The surface this binder covered was a patch of beta strands, bordered by loops and helical segments, on a DUF6129 domain-containing protein from Methylococcaceae. The binder was a helical minibinder of 91 residues. All the structures and binding effects here were predicted, not measured, and may be mistaken.

The target sequence, possibly a single domain of the protein: MVTQELADTIAATVESLGIDETVIGRLRADHPGIHFTYCIDDDIPNHEPVLECPGFNLYLVDGRDHCLCLTQNYEQASGFVVAEIIND

The starting binder: NNNKKPLSDEELFSIVLYLQLKAEDVLEGEITLKEFEESAKELLEHYKDIFITKKDKKQIFGRIKEYLKKFNAKEILKIVEKALNEFIASQ

Modelled complex:
């Protein structure tokens, strides 16, 4: 179940490990049944994160109906996007 | 074609993220390549009322290719490109 407590745990994990090609796989292994994917934060279209962290933001996604949409509603959420902040 | 809406940025983002999620499922052995292909077709059927251009395809495919560049994902990328090409051709 996707909760704020889970979001805090994921944020701590990503902060501790840094973002590389392995972090999504580790999150999926640690939290079976929860969706995880990655993008660059600049690609997020006009949505607010549920957590702002150093170097990345977390967003909720609902992927249960053969599509995937950003959401602000933990009850609707099936997982997270880890959105890396790239400073140009 | 005249009744179809252009693909929005949010819809493009949703398509990319869904395909990334399903690609991870293939890489971890949770679904087969055949199941991935069916999921990609079902996803695009969800957007049947949306007009997807060749430029949109390049953006979608490019983001997924970048995401998968460090994985052994050639067959996944072939399926994505084929599904997008077939969808565009059917418009």
């Amino acid at each position: 179940m996707v909760t704020q407590e889970l979001a805090d745990t994921i944020a701590a994990t990503v902060e501790s490990l840094g973002i590389d090609e392995t972090v999504i796989g580790r999150l999926r292994a640690d939290h079976p049944g929860i969706h995880f994917t990655y993008c660059i934060d600049d690609d997020i279209p006009n949505h607010e994160p549920v957590l702002e962290c150093p170097g990345f933001n977390l967003y909720l996604v609902d992927g249960r109906d053969h599509c995937l949409c950003l959401t602000q509603n933990y009850e609707q959420a099936s997982g997270f996007v880890v959105a890396e902040i790239i400073n140009d | 074609n005249n009744n179809k809406k252009p693909l929005s940025d949010e819809e493009l983002f949703s398509i990319v993220l869904y395909l990334q999620l399903k690609a991870e499922d293939v890489l971890e052995g949770e679904i087969t390549l055949k199941e991935f292909e069916e999921s990609a077709k079902e996803l695009l059927e969800h957007y049947k009322d949306i007009f997807i251009t060749k430029k949109d395809k390049k953006q979608i495919f490019g983001r997924i290719k970048e995401y998968l560049k460090k994985f052994n994902a050639k067959e996944i990328l072939k399926i994505v490109e084929k599904a997008l090409n077939e969808f565009i051709a059917s418009q």

The binder's first helix lay across the patch, from the target's Pro45 and His47 at one end to its Arg28 at the other, with the second and third helices on its flanks. Each step made substitutions in the current lead, the best design up to that point.

## Step 1: Positions 9 and 67

We begin with Asp9 to Pro and Tyr67 to His. Asp9, in the first helix, had grazed the target's Pro45, while Tyr67, in the third, rested on its Tyr38. Edited this way, the binder was predicted to bind less strongly, so the starting design stayed. Pro9 made no steady contact, His67 only brushed the target's Thr37 and Tyr38, and the binder's Glu10 let go of the target's His47. Either the smaller ring or a disturbance from proline could have been responsible.

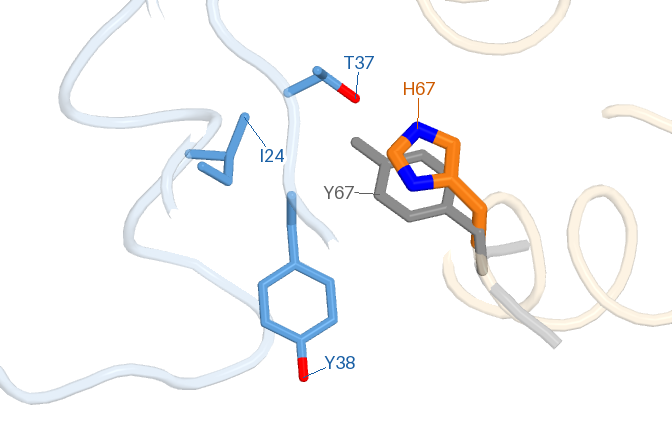
Tyr67 to His near the target's Thr37 and Tyr38, with the old side chain gray, the new one orange and target residues blue. Throughout, dashed lines are the polar contacts of just the one model drawn; a bond that most other predictions lack is treated as absent in the text.

## Step 2: Positions 13 and 18

Phe13 to Ala and Tyr18 to Glu changed two first-helix aromatics. Phe13 had nestled among the target's Cys39, Asp43, Ile44, Pro45 and Leu70, and Tyr18 against its loop of His66, Cys67 and Leu68. Binding was expected to be far weaker than the current lead's. The variant could not be placed reliably on the target, plausibly because so much nonpolar surface had gone.

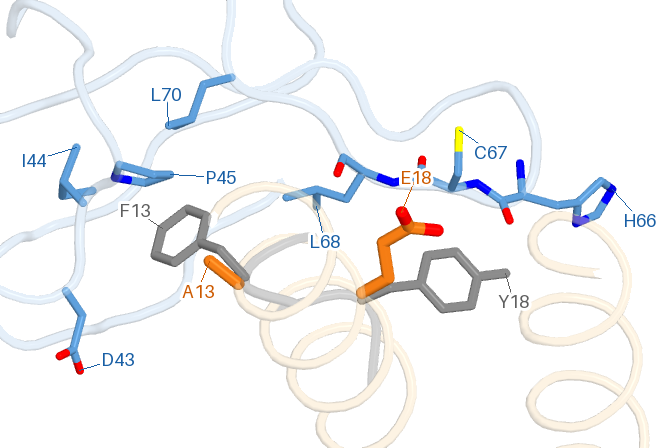
Phe13 to Ala and Tyr18 to Glu, laid onto the earlier pose, near the target's Ile44, Pro45, His66 and Leu68.

## Step 3: Positions 14 and 71

Next came Ser14 to Arg and Phe71 to Tyr. Ser14, in the first helix, had hydrogen-bonded to the backbone of the target's Leu68, and Phe71, in a loop, skimmed its Glu21. The prediction classed the variant as roughly affinity-preserving, and it was not kept. Arg14 lay against the target's Leu68 and Cys69, while Tyr71 stayed peripheral. The new packing may have offset the lost hydrogen bond and a looser fit at the binder's Phe13.

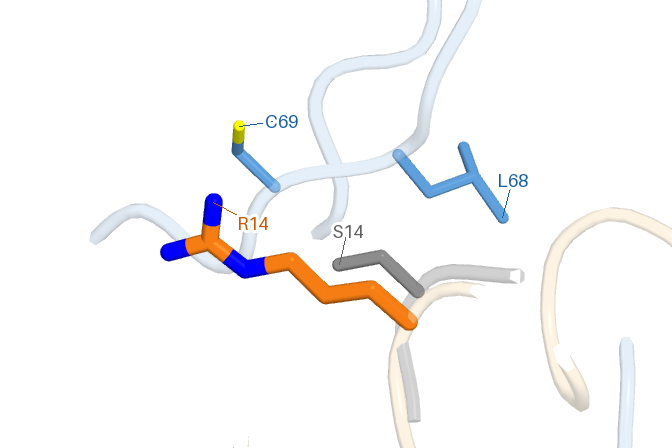
Ser14 to Arg beside the target's Leu68 and Cys69.

## Step 4: Positions 14 and 42

Ser14 to Asn revisited that backbone contact, alongside Glu42 to Met in the second helix, where glutamate had scarcely reached the target's His66. Predicted affinity improved, and this became the current lead. Asn14 kept the hydrogen bond and also packed against the target's Leu68, while Met42 settled on its His66. Both fitted the loop more closely, so either could have supplied the gain.

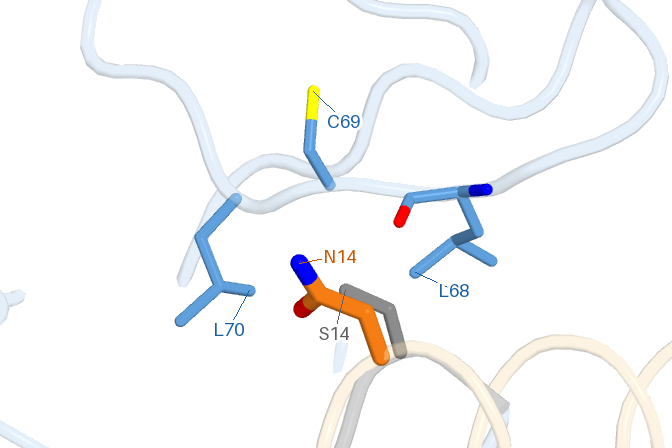
Ser14 to Asn beside the target's Leu68, Cys69 and Leu70.

## Step 5: Positions 18 and 85

Tyr18 to Leu replaced the ring lying on that same loop, and Asn85 to Asp changed a fourth-helix residue with no steady target contact. Modelled binding was impaired, and the pair was dropped. Leu18 still touched the target's His66, Cys67 and Leu68, but the binder's Asn14 lost its hydrogen bond and its Leu43 left the loop. Perhaps leucine supported the surrounding contacts less well than a broad, flat ring.

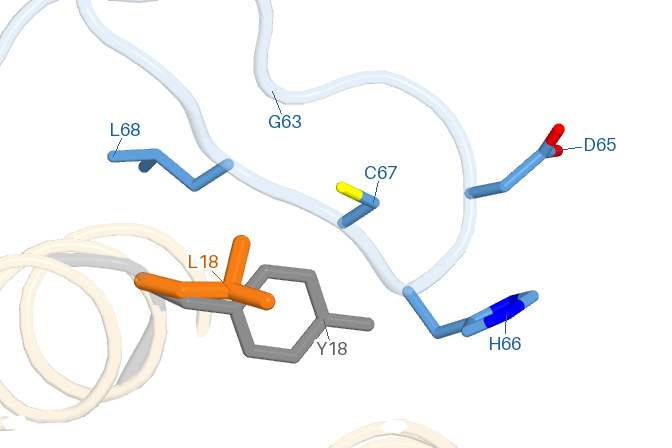
Tyr18 to Leu against the target's His66, Cys67 and Leu68.

## Step 6: Positions 14 and 84

Asn14 to Ser restored the original residue beside the target's Leu68, while Leu84 to Ile altered a fourth-helix position outside the interface. With these substitutions the binder was predicted to bind less strongly, and the current lead stood. Serine made the backbone hydrogen bond without asparagine's packing. That suggested the packing mattered, although Ile84, still out of contact, could have acted through the fold.

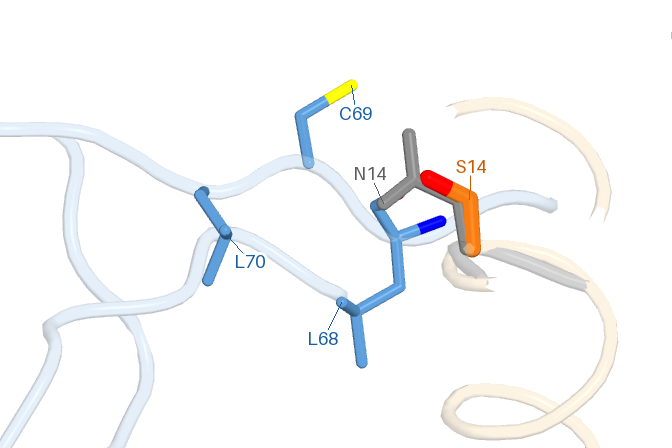
Asn14 to Ser beside the target's Leu68, Cys69 and Leu70.

## Step 7: Positions 30 and 39

Glu30 to Lys reversed a loop charge that had formed a salt bridge with the target's Arg28. It came with Ser39 to Glu, at a second-helix position with no steady contact. Expected binding was stronger than the current lead's, and both were carried forward. Glu39 hydrogen-bonded to the target's His66, and the binder's His46 gained a bond to the backbone of the target's Asp65. Lys30 put a positive charge near that arginine, so the new bonds may have outweighed some repulsion.

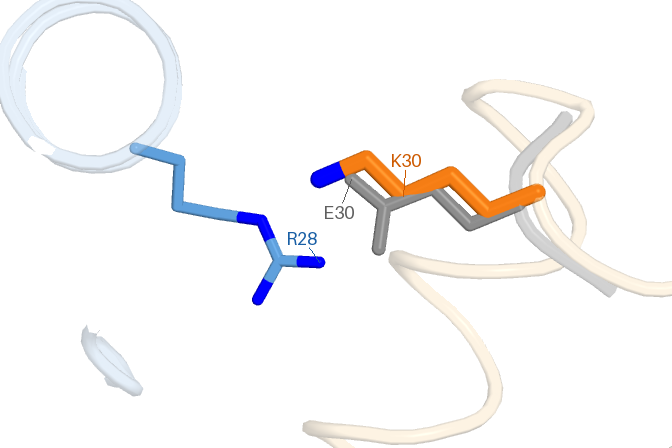
Glu30 to Lys near the target's Arg28.

## Step 8: Positions 9 and 28

Asp9 to Ala and Glu28 to Arg sat at opposite ends of the first helix. Asp9 now had no steady contact, whereas Glu28 formed a salt bridge with the target's Arg28. The variant was computed to be sharply affinity-lowering and was set aside. Ala9 grazed the target's Pro45. The new arginine lay against the target's own, and the binder's Asp25 lost its salt bridge there too, suggesting that repulsion had disrupted this charged cluster.

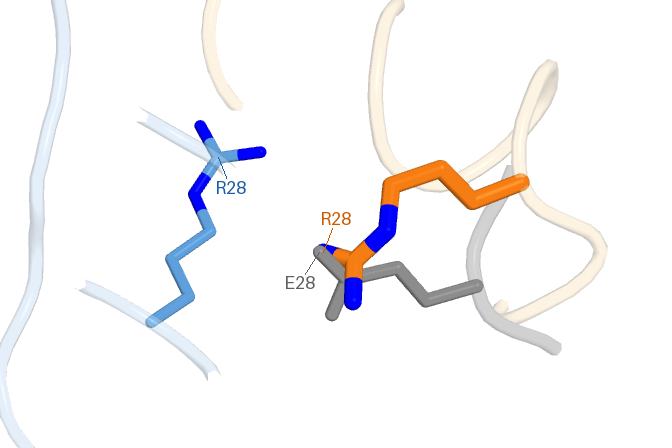
The binder's Glu28 to Arg facing the target's Arg28.

## Step 9: Positions 10 and 42

Here the substitutions were Glu10 to His and Met42 to Ser. Glu10 had touched the target's Pro45 and hydrogen-bonded to its His47, and Met42 had covered its His66. Predicted affinity was greatly reduced, leaving the current lead in place. No dependable arrangement of the complex emerged, so we can only suspect that weakening two separate contact sites was too much.

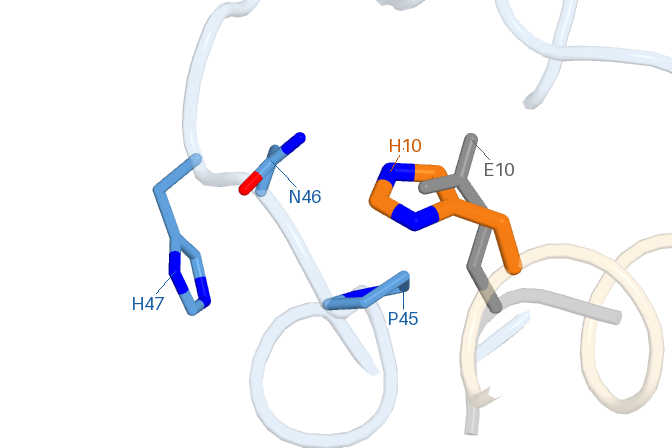
Glu10 to His near the target's Pro45, Asn46 and His47.

## Step 10: Positions 28 and 70

Glu28 to Met put a neutral residue in place of a salt-bridge partner of the target's Arg28. Lys70 to Thr shortened a loop residue that had leaned on the target's Glu21. Binding in the model was severely impaired, and neither was kept. Met28 hardly reached the arginine, Thr70 made no steady contact, and the binder's Asp25 again lost its salt bridge. Lost charge pairing at either site was a plausible cause.

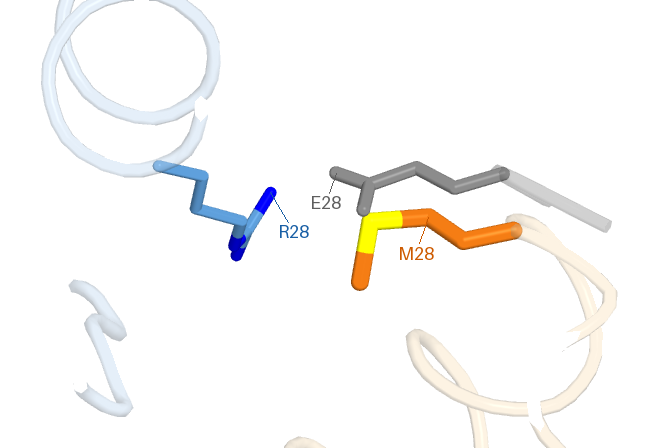
The binder's Glu28 to Met facing the target's Arg28.

## Step 11: Positions 17 and 18

Leu17 to Val and Tyr18 to Asp changed the middle of the first helix. Leu17 had sat on the target's Thr37, Leu68 and Val81, and Tyr18 on its His66 loop. This binder was predicted to bind far less strongly and was discarded. Both smaller residues touched only the target's Leu68. Asp18 hydrogen-bonded to that residue's backbone, which apparently could not repay the lost packing.

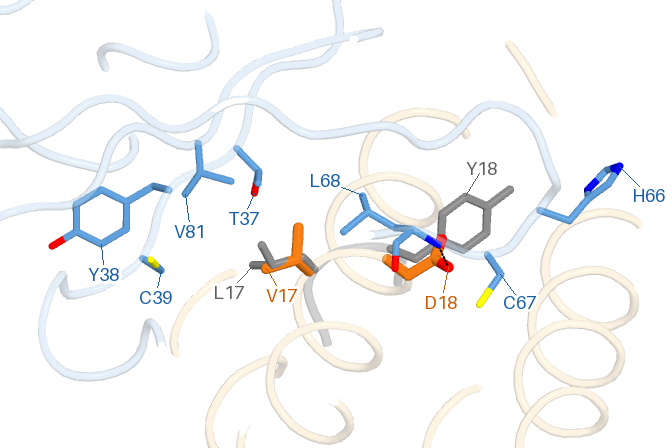
Leu17 to Val and Tyr18 to Asp near the target's Thr37, His66, Cys67, Leu68 and Val81.

## Step 12: Positions 17 and 63

Leu17 to Trp enlarged that same central residue, while Arg63 to Asn changed a third-helix residue that had brushed the target's Asp43. Binding was expected to fall far below that of the current lead, which stayed. No trustworthy placement was found. Tryptophan may have been too bulky for leucine's space, though the second substitution could have contributed.

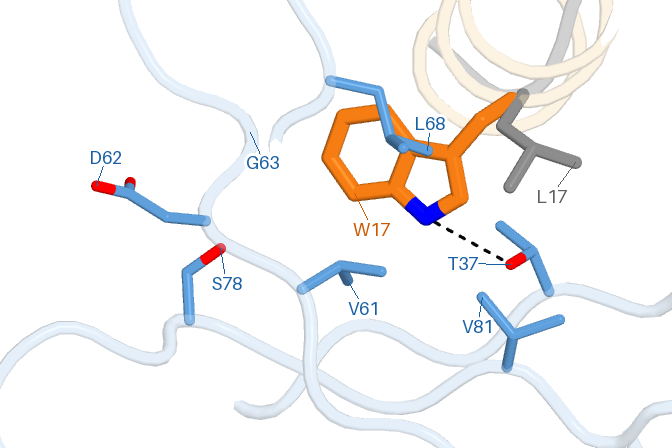
Leu17 to Trp near the target's Thr37, Leu68 and Val81.

## Step 13: Positions 20 and 63

Gln20 to Ser was paired with Arg63 to His. Gln20, in the first helix, had hydrogen-bonded to the target's Thr37 and the backbone of its Tyr38, while Arg63 lightly touched its Asp43. The pair was modelled as about affinity-preserving and was not adopted. Ser20 lost those bonds, but His63 packed against the aspartate and hydrogen-bonded to it, possibly in compensation.

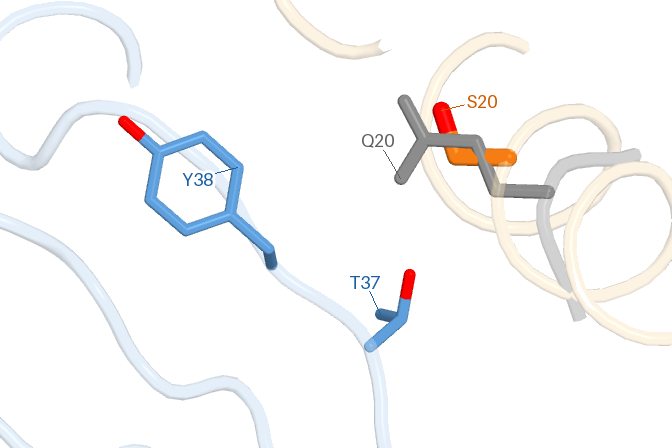
Gln20 to Ser beside the target's Thr37 and Tyr38.

## Step 14: Positions 21 and 64

Then came Leu21 to Ile and Ile64 to Met. Leu21, in the first helix, had rested on the target's strand residues His35 and Thr37, and Ile64, in the third, had no steady contact. Computed affinity improved, making this the current lead. Ile21 touched the same partners, and Met64 stayed off the target. The contacts did not explain the gain.

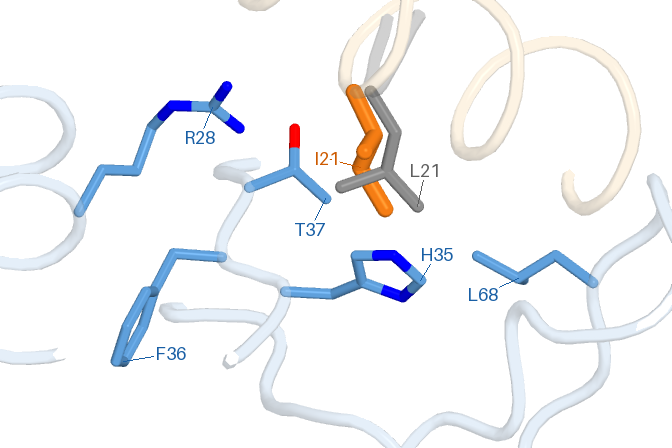
Leu21 to Ile over the target's His35 and Thr37.

## Step 15: Positions 18 and 25

Tyr18 to Leu returned, now with Asp25 to Lys. Tyr18 had lain on the target's His66 loop, and Asp25 had formed a salt bridge with its Arg28. Predicted binding was badly impaired, and the current lead held. The binder sat differently, with Leu18 on the target's Thr37 and Lys25 bridging to its Asp43. Changing both the ring and the charge probably undermined the original placement.

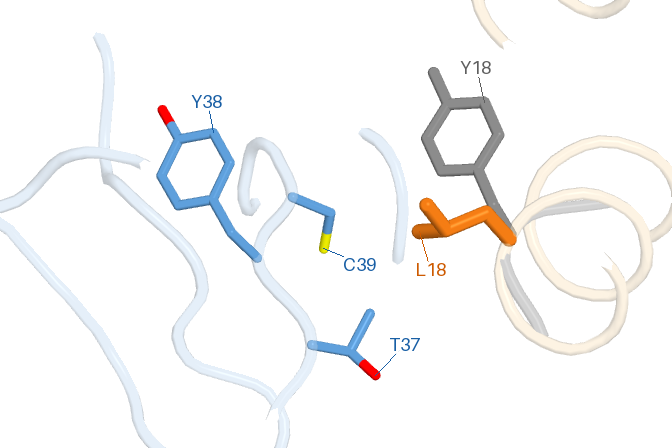
Tyr18 to Leu, with the old binder laid onto the new pose, near the target's Thr37, Tyr38 and Cys39.

## Step 16: Positions 20 and 24

Gln20 to Leu and Glu24 to Ala made two first-helix residues nonpolar. Gln20 had bonded to the target's Thr37 and Tyr38, and Glu24 had lain against its Arg28. The resulting binder was predicted to bind much less strongly and was not retained. Both new residues made only glancing contact, and the binder's Asp25 lost its salt bridge. Since losing the glutamine's bonds had been tolerated in step 13, disruption around the arginine may have mattered more.

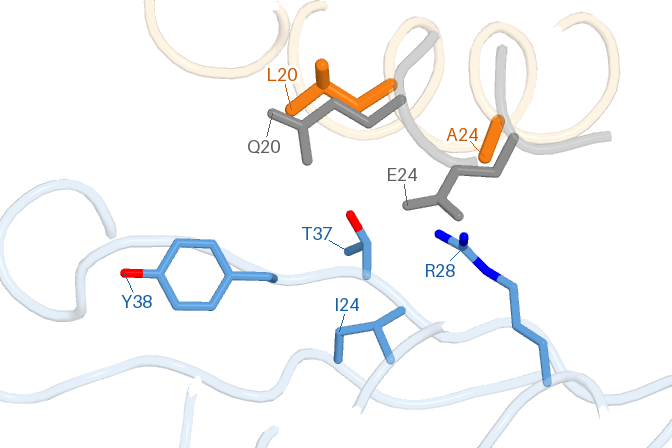
Gln20 to Leu and Glu24 to Ala near the target's Arg28, Thr37 and Tyr38.

## Step 17: Positions 18 and 43

Tyr18 to Arg and, in the second helix, Leu43 to Val changed two residues that had pressed on the target's Cys67. Expected binding was far weaker than the current lead's, and the pair was dropped. Arg18 bonded to the cysteine's backbone and touched the target's Leu68, but Val43 made no steady contact and the binder's Asn14 lost its hold. A polar bond again seemed a poor exchange for broad packing.

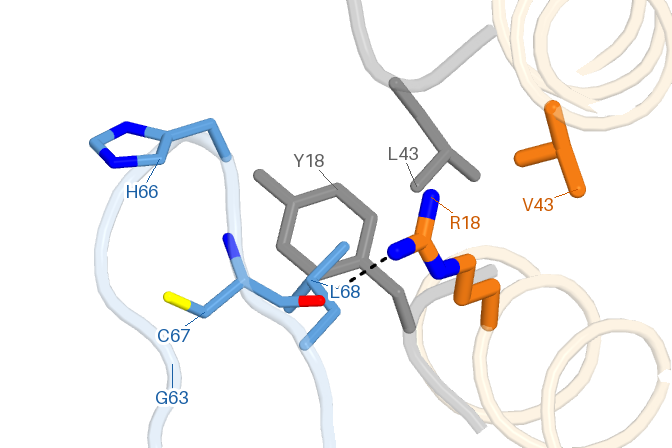
Tyr18 to Arg and Leu43 to Val beside the target's His66, Cys67 and Leu68.

## What this target wanted

The best design came from step 14 and was predicted to bind far better than the start. It carried Ser14 to Asn, Leu21 to Ile, Glu30 to Lys, Ser39 to Glu, Glu42 to Met and Ile64 to Met.

Its sequence: NNNKKPLSDEELFNIVLYLQIKAEDVLEGKITLKEFEEEAKMLLEHYKDIFITKKDKKQIFGRMKEYLKKFNAKEILKIVEKALNEFIASQ

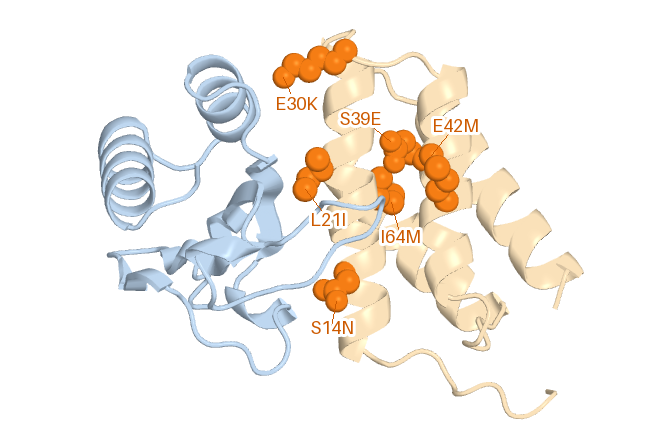
The whole final complex, with the target pale blue, the binder pale orange and side chains that differ from the start as orange spheres.

The predictions favored a first helix with a nonpolar center: aromatic rings at binder positions 13 and 18, and medium-sized aliphatic side chains at 17 and 21. They also favored surrounding the target's loop from Asp65 to Leu68, with hydrogen bonds from the binder's Asn14, Glu39 and His46 and packing from its Met42 and Leu43. The binder's acidic Glu24, Asp25 and Glu28 suited the target's Arg28, although binder position 30 tolerated lysine. Around the edges, the binder's Glu10, Gln20, Arg63 and Tyr67 met the target's His47, Thr37, Asp43 and Tyr38, respectively.

The predictions disfavored every variant that replaced the binder's Tyr18, shrank or enlarged its Leu17, or removed one of those three acidic side chains. Because substitutions always came in pairs, each of these preferences remained an inference.